Target, a HicB-like antitoxin domain-containing protein from Secundilactobacillus oryzae: MNTDLVSYPALFTPIANEHFLVSFPDIPGAFATANNLQDAFSVAVNTLGTLATKEKELPAPSALSCPQIELDGSMTVLITADVSNIKSPPNKKGF

Starting nanobody, numbered sequentially along the chain: QVQLQESGGGLVQAGGSLRLSCAASGGKPPLGYMAWFRQAPGKAREFAAGINVAFGIADYEDSVKGRFTISRDNAKNTMYLQMNSLKPEDTAVYYCAAGKVYIESLYRREDGMDYWGKGTQVTVSS

Here is the predicted structure of the unmutated complex.
Amino acid sequence: MNTDLVSYPALFTPIANEHFLVSFPDIPGAFATANNLQDAFSVAVNTLGTLATKEKELPAPSALSCPQIELDGSMTVLITADVSNIKSPPNKKGF
Amino acid sequence: QVQLQESGGGLVQAGGSLRLSCAASGGKPPLGYMAWFRQAPGKAREFAAGINVAFGIADYEDSVKGRFTISRDNAKNTMYLQMNSLKPEDTAVYYCAAGKVYIESLYRREDGMDYWGKGTQVTVSS
Repeated sequence: MNTDLVSYPALFTPIANEHFLVSFPDIPGAFATANNLQDAFSVAVNTLGTLATKEKELPAPSALSCPQIELDGSMTVLITADVSNIKSPPNKKGF
Repeated sequence: QVQLQESGGGLVQAGGSLRLSCAASGGKPPLGYMAWFRQAPGKAREFAAGINVAFGIADYEDSVKGRFTISRDNAKNTMYLQMNSLKPEDTAVYYCAAGKVYIESLYRREDGMDYWGKGTQVTVSS
């Protein structure tokens, strides 16, 4: 059983109503929202998994050795997702 | 599991108006994108209008621009489609759809959507 882990820096950006925008600087043109900081970590893992499913190929990740917090409250953290089952080759039969 | 429920469909004469609603419930994670697709008889289901959740930015298929307006009530987690100046060619089943993540290359495409409603019939008579 192969385990495929992907790790990317995620950017949590505060937005209105204490929500967060969840984005990945290395994977432009995609984002999700989270209801609070506690949610943002779960949303980030799910977002990375979704992107691995829907994109043909992800760009190479940047290195991030420790979390960073900016003056505006934005945070960069390393997010790791297990994509082992997502990369299974589906055979397109019927639908 | 996110559940999408459409309402507001019906029969209307050409030139008339309808307002569709789509309520989203049961979601974790939050939705990043919501859209309306429509399927006319004998045709493929196609994008009509969409709105991203974070910024409220709307996008429209060319044939509905200026006649349809999409909006979202953040407090109610509900999307609306105001359809004005309706034409017989607008007759279709209208589906609410949503994606967990806004993806710029996929937001107009069926395979970019993660959740679908059951659809509501809109019939525009001459």

All structures and binding outcomes here are computed, with each effect judged from a predicted complex rather than measured.

## Mutant 1: L106P

L106, in the binder's CDR3, rests against target K54 and is replaced with proline. All told, the L106P variant is predicted to bind far more weakly than the starting design, which remains the reference. No reliable complex emerges. Proline restricts the backbone and lacks leucine's reach, so it may both distort the loop and uncover the lysine's aliphatic stem.

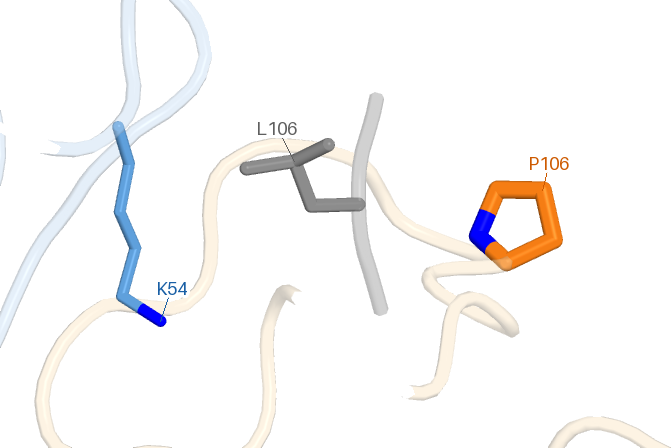
L106P beside target K54, overlaid on the reference pose, with the old side chain gray, the new one orange and target residues blue. Each close-up shows one of several predicted models, with close polar atoms joined by dashes; the description keeps to bonds found in a majority of the models.

## Mutant 2: G32S

G32, in CDR1, has no consistent contact with the target. If the binder is edited by G32S, it is expected to bind more strongly, and this mutant becomes the reference. The serine hydrogen-bonds to the backbone of target T33, although binder A54 loses its packing on target F31. A small hydroxyl probably suits this spot because it reaches the target strand without adding much bulk.

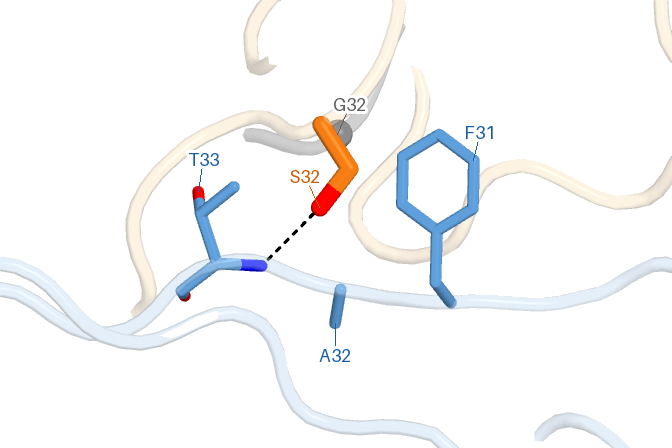
G32S with target F31, A32 and T33.

## Mutant 3: Y102F

Y102, in CDR3, packs against target F31 and pairs with it through a backbone hydrogen bond. The replacement Y102F removes its hydroxyl. What follows for predicted binding is essentially no net effect, and the reference stands. Phenylalanine keeps both contacts, which suggests that the hydroxyl contributes little.

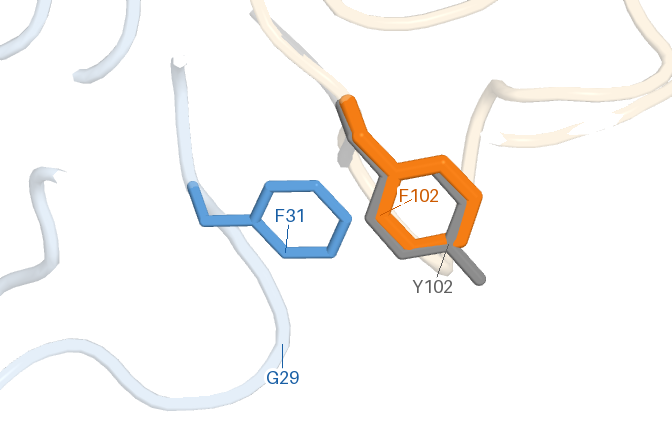
Y102F with target G29 and F31.

## Mutant 4: S105N, L106I

In CDR3, S105 grazes target E55 and L106 lies against target K54. The S105N/L106I mutant is classed by prediction as affinity-reducing and is set aside. N105 finds no steady partner, and I106 only brushes K54. Isoleucine branches closer to the backbone and may cover the lysine less well, but the two replacements cannot be separated here.

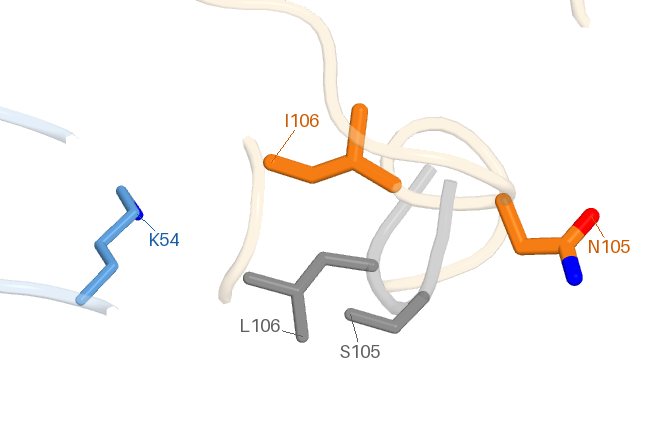
L106I and S105N near target K54, with the old binder overlaid on the new pose.

## Mutant 5: S32I, F55Y, K100Q, D114Y

Binder S32 hydrogen-bonds to the target T33 backbone, and F55 in CDR2 packs on target L21. In CDR3, K100 lightly touches target A32 and T50, while D114 forms a salt bridge with target K54. Taken together, the four replacements are predicted to weaken binding greatly, and none is kept. The model cannot place this mutant with confidence. Removing both a hydrogen-bonding hydroxyl and a salt-bridging charge could contribute, though no single cause is isolated.

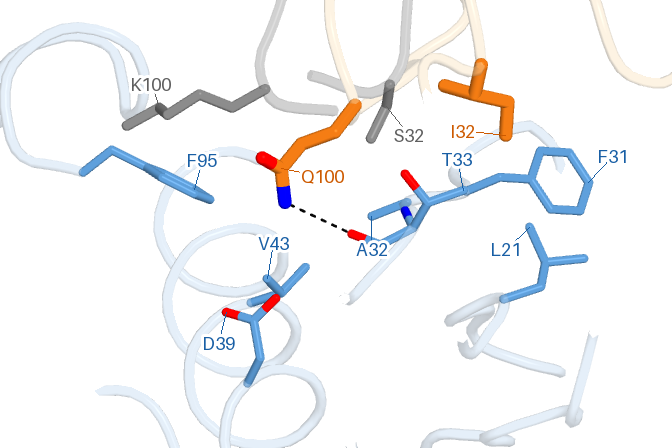
S32I and K100Q with target residues including L21, F31, A32 and T33.

## Mutant 6: G112N

G112, in CDR3, makes only glancing contact with target K54. Edited by G112N, the binder is expected to bind about as strongly as before, so glycine stays. The asparagine hydrogen-bonds to K54, but the salt bridge from binder D114 to that lysine disappears. One polar partner seems simply to take over from another.

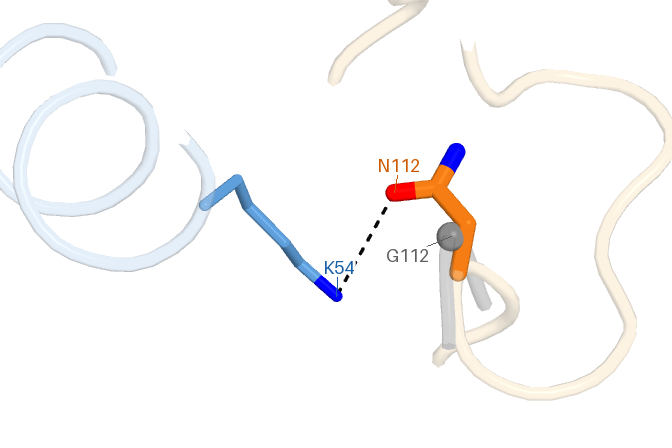
G112N with target K54.

## Mutant 7: P29Q, I57T, A58T, Y102F

Binder P29, in CDR1, skims target V43, while I57 and A58 in CDR2 have no steady target contact. Y102 has its backbone bond and packing with target F31. With all four replaced, what follows is a predicted enhancement of binding, and this mutant is the new reference.

Q29 now packs against V43, both threonines stay clear of the target, and F102 keeps the tyrosine's contacts. Glutamine's longer reach toward the target helix is a plausible reason, since Y102F alone was neutral, but indirect effects of the threonines remain possible.

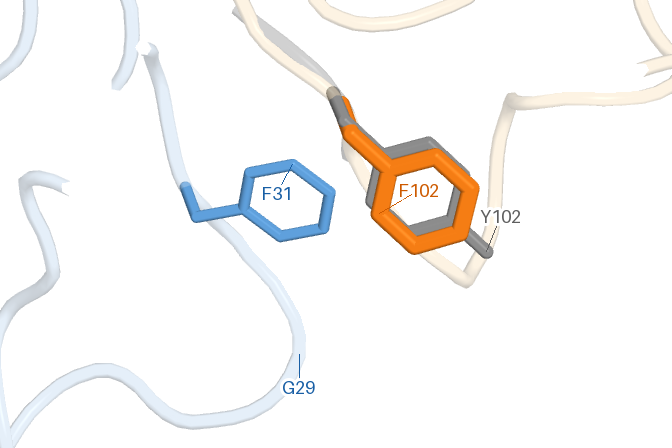
The Y102F replacement with target G29 and F31.

## Mutant 8: V101G

V101, in CDR3, sits against T47 and T50 on the target helix. The V101G mutant is classed as strongly affinity-reducing in the prediction, and valine is retained. No dependable pose is found. Glycine probably leaves a gap where valine met the threonines, and it may loosen the backbone just before binder F102 pairs with the target.

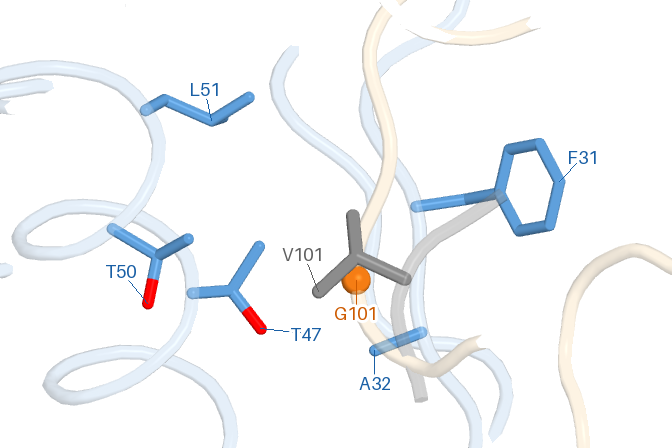
V101G with target F31, A32, T47, T50 and L51.

## Mutant 9: S32N, N52S, L106R, G112I

Binder S32 now packs on target F31 and hydrogen-bonds to both the backbone and side chain of target T33. N52, in CDR2, also packs on F31, while L106 leans on target K54 and G112 grazes it. Overall, this variant is predicted to bind much more weakly and is not carried forward. Its placement is uncertain. Arginine next to the target lysine could be repulsive, and the replacements at 32 and 52 could disturb packing on F31.

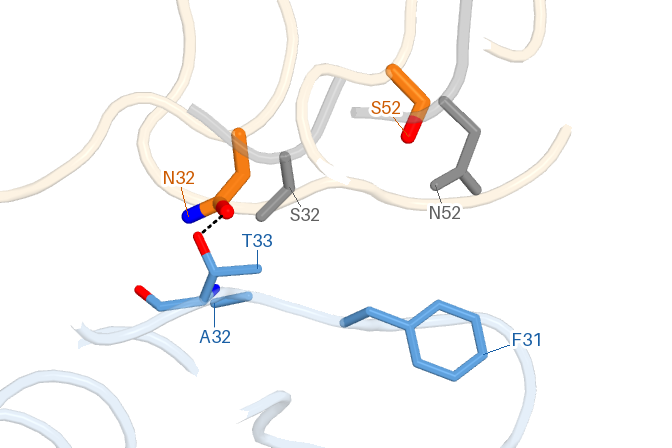
S32N and N52S with target F31, A32 and T33.

## Mutant 10: L31F, F102T

The binder's L31, in CDR1, has no regular target contact, whereas F102 packs and backbone-pairs with the target's F31. Given L31F and F102T, the binder is expected to bind far less strongly, leaving the reference unchanged. The prediction yields no trustworthy complex. Loss of the ring at 102 is a likely cause, though the added bulk in CDR1 may also matter.

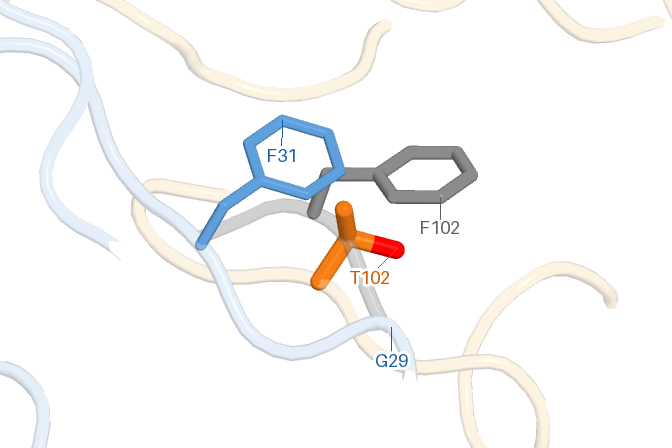
F102T with target G29 and F31.

## Mutant 11: N52I, A54V

In the current reference, the CDR2 residues N52 and A54 both pack against target F31. The binder is changed by N52I and A54V. The computed consequence is enhanced binding, and the pair enters the reference.

I52 still packs on F31, while V54 lightly touches target I15, L21, F31 and T33. Binder S32 now only brushes the target. Aliphatic side chains probably suit this largely hydrophobic strand surface better than an amide and a lone methyl, although neither replacement is tested alone.

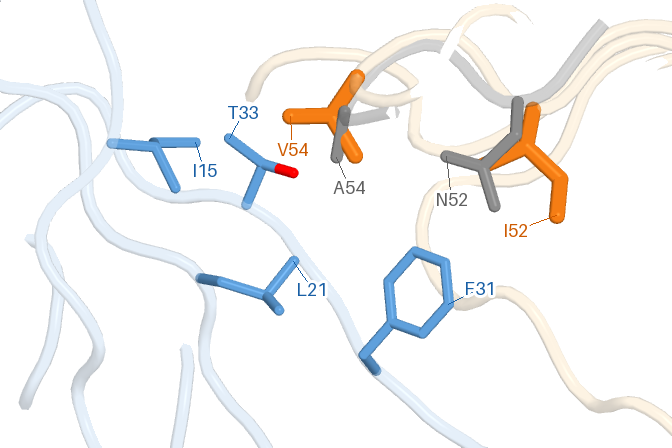
A54V and N52I with target I15, L21, F31 and T33.

## Mutant 12: K28R, S32D, I103R, E104K

In CDR1, K28 makes a backbone hydrogen bond with target N35, and S32 brushes target F31, A32 and T33. In CDR3, I103 packs on target L51 and K54, and E104 packs and backbone-pairs with target G29. The predicted classification of this mutant is strongly affinity-reducing, and it is dropped. No convincing pose results. R103 would bring a positive charge against a leucine and a lysine, and D32 a negative one near the F31 ring. Either could be costly.

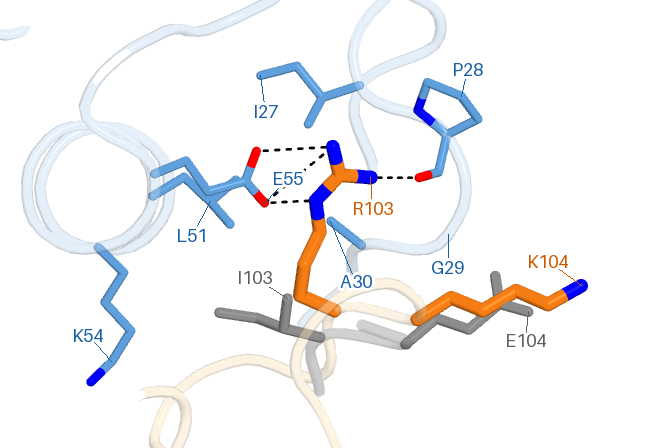
I103R and E104K with target residues including G29, L51, K54 and E55.

## Mutant 13: K28T, D111E

Binder K28 and D111 make backbone hydrogen bonds with target N35 and K54, respectively. All told, the K28T/D111E variant is predicted to bind about the same, and the reference holds. Both bonds persist, as is reasonable for contacts that rely on the main chain, and E111 also preserves the negative charge.

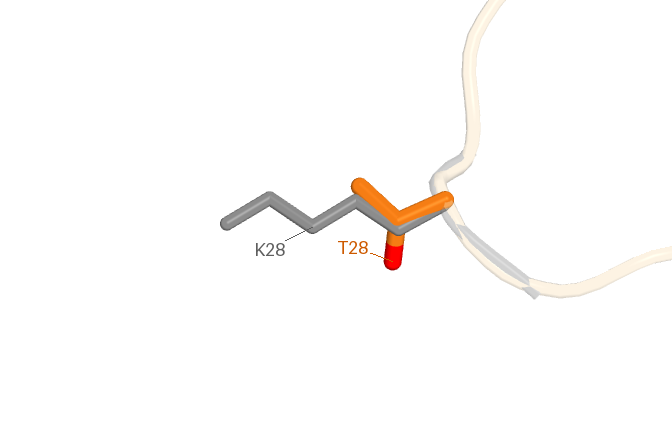
K28T, with no target residue close enough to be drawn.

## Mutant 14: S32Q, V54L, V101D, E104S

Binder S32 and V54 lightly touch the target strands around F31 and T33. V101 packs on target T47 and T50, and E104 pairs with target G29. With these four replacements, the binder is expected to bind much less strongly, and none is adopted.

Q32 packs on target A32 and T33 and hydrogen-bonds to T33, L54 still touches only lightly, and S104 keeps the G29 contacts. D101 holds T47 but loses T50. Binder I103 shifts from target K54 to T50, and binder P30 loses target A34. A carboxylate in valine's packing site may cost more than the new contacts repay.

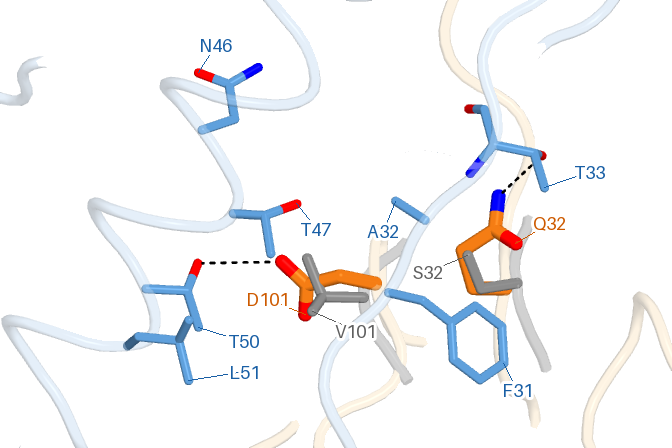
V101D and S32Q with target residues including A32, T33, T47 and T50.

## Mutant 15: P30F, S105N

Binder P30, in CDR1, nestles against target T33, A34 and N35, and S105 grazes target E55. After P30F and S105N, the predicted result is impaired binding, so the reference is kept. N105 still grazes E55, but F30 loses A34. The bond from binder K28 to target N35 and the packing of binder Q29 on target V43 also vanish. These losses cluster in CDR1, suggesting that proline holds the loop in a useful shape.

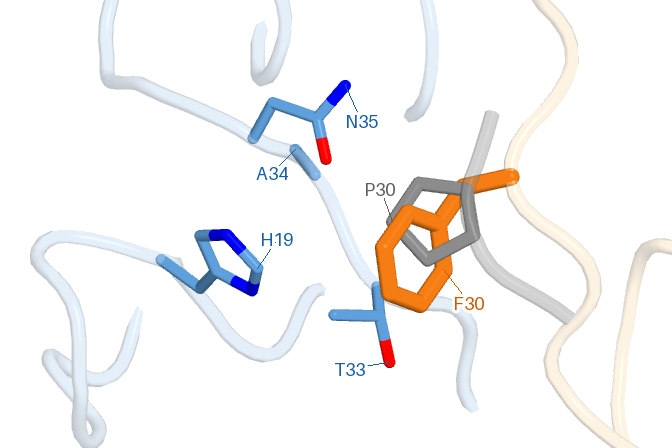
P30F with target H19, T33, A34 and N35.

## Mutant 16: S32I, L106I, D111A, D114P

Binder S32 brushes target F31, A32 and T33. The other three residues meet target K54: L106 by packing, D111 by a backbone hydrogen bond and D114 by a salt bridge. This mutant is classed as affinity-reducing by prediction and is not retained. I32 packs on F31 and A32, and I106 packs on K54, but A111 and P114 have no steady target contact. Losing two acidic partners of the lysine is a likely explanation.

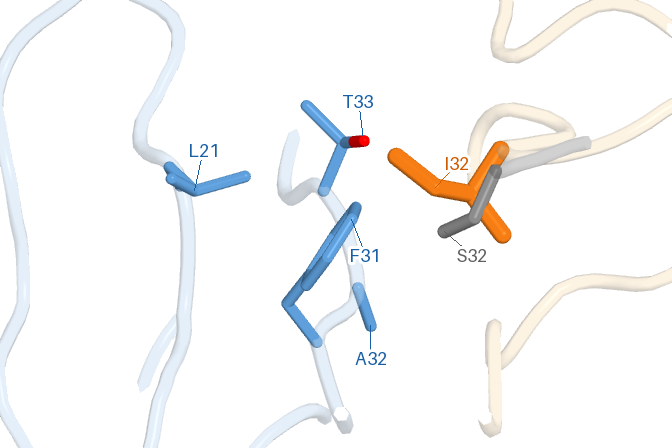
S32I with target L21, F31, A32 and T33.

## Mutant 17: Q29T, V101I, F102E, D111S

Binder Q29 packs on target V43, V101 on target T47 and T50, and F102 on target F31, with which it also backbone-pairs. D111 hydrogen-bonds to target K54. Altogether, the variant is predicted to bind far more weakly, and the reference stays. No pose is reliable. Putting a charge in place of the ring at 102 is the most drastic change, but its share of the loss is unknown.

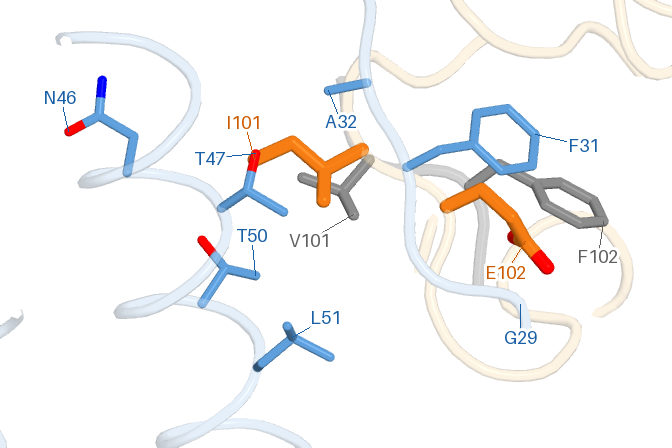
V101I and F102E with target residues including F31, T47 and T50.

## Mutant 18: F102L, S105F

Binder F102 packs and backbone-pairs with target F31, while S105 just reaches target E55. If edited by F102L and S105F, the binder is expected to bind far less strongly, so neither is kept. Yet L102 retains both contacts, F105 packs on E55, and binder V54 gains packing on F31. The contacts do not explain the loss. Leucine may be a poor substitute for a flat ring, or position 105 may not tolerate the bulk.

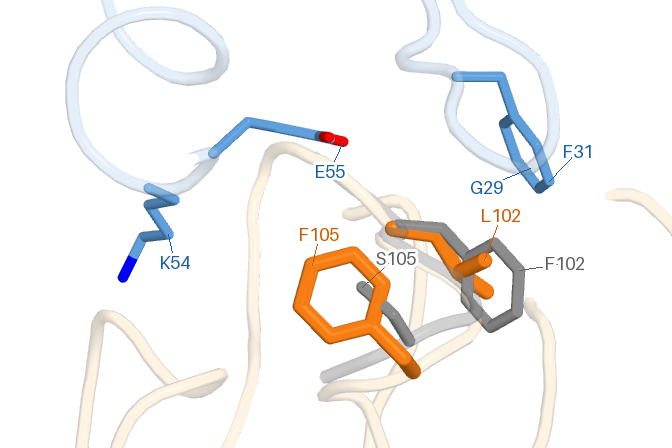
F102L and S105F with target G29, F31, K54 and E55.

## Mutant 19: E104W, S105T

Binder E104 packs against target G29 and shares a backbone hydrogen bond with it, and S105 grazes target E55. The binder is changed by E104W and S105T. What follows is no clear change in predicted binding, and the reference stands. All these contacts survive, suggesting that position 104 works mainly through its backbone.

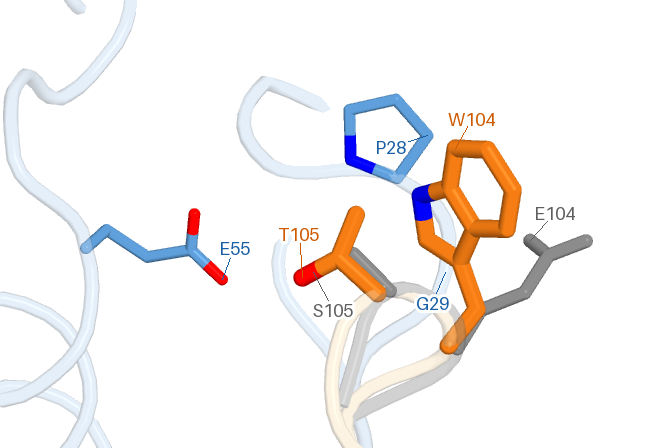
E104W and S105T with target P28, G29 and E55.

## The best design

Mutant 11 is the best overall, carrying P29Q, G32S, N52I, A54V, I57T, A58T and Y102F. Its interface is modelled with confidence, and it is predicted to bind far more strongly than the starting design.

Final sequence: QVQLQESGGGLVQAGGSLRLSCAASGGKQPLSYMAWFRQAPGKAREFAAGIIVVFGTTDYEDSVKGRFTISRDNAKNTMYLQMNSLKPEDTAVYYCAAGKVFIESLYRREDGMDYWGKGTQVTVSS

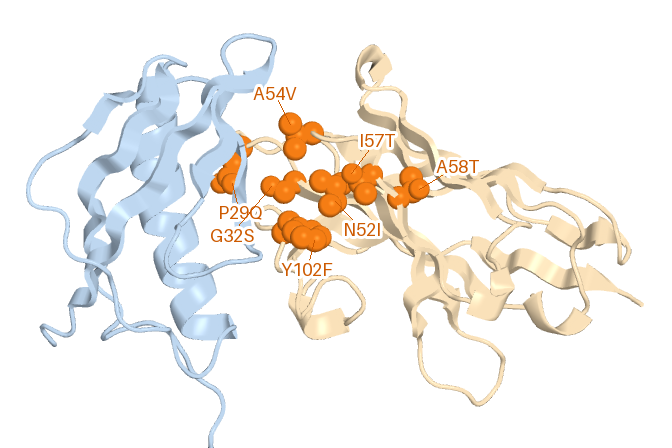
The final complex, with the target pale blue, the binder pale orange and side chains that differ from the start as orange spheres.

## What the target wants

The predictions favor a CDR3 whose backbone pairs with target F31 and G29 through positions 102 and 104. Position 102 does best with an aromatic ring, either phenylalanine or tyrosine, while 104 accepts even tryptophan. Against the target helix, they favor compact V101 on T47 and T50, and hydrophobic I103 on L51 and K54. Target K54 is further held by binder L106, the backbone at 111 and acidic D114.

On the target strands, the favored binder covers F31 with hydrophobic CDR2 residues, I52 and F55, with V54 alongside. In CDR1 it has a backbone bond from position 28 to target N35, glutamine at 29 against target V43, proline at 30 and a small serine at 32.

The clearest replacements to avoid are glycine at 101 and proline at 106. Evidence from combined mutants also argues against non-aromatic residues at 102, larger residues at 30 or 32, new charges at 101 or 103, and removal of the acidic residues around target K54.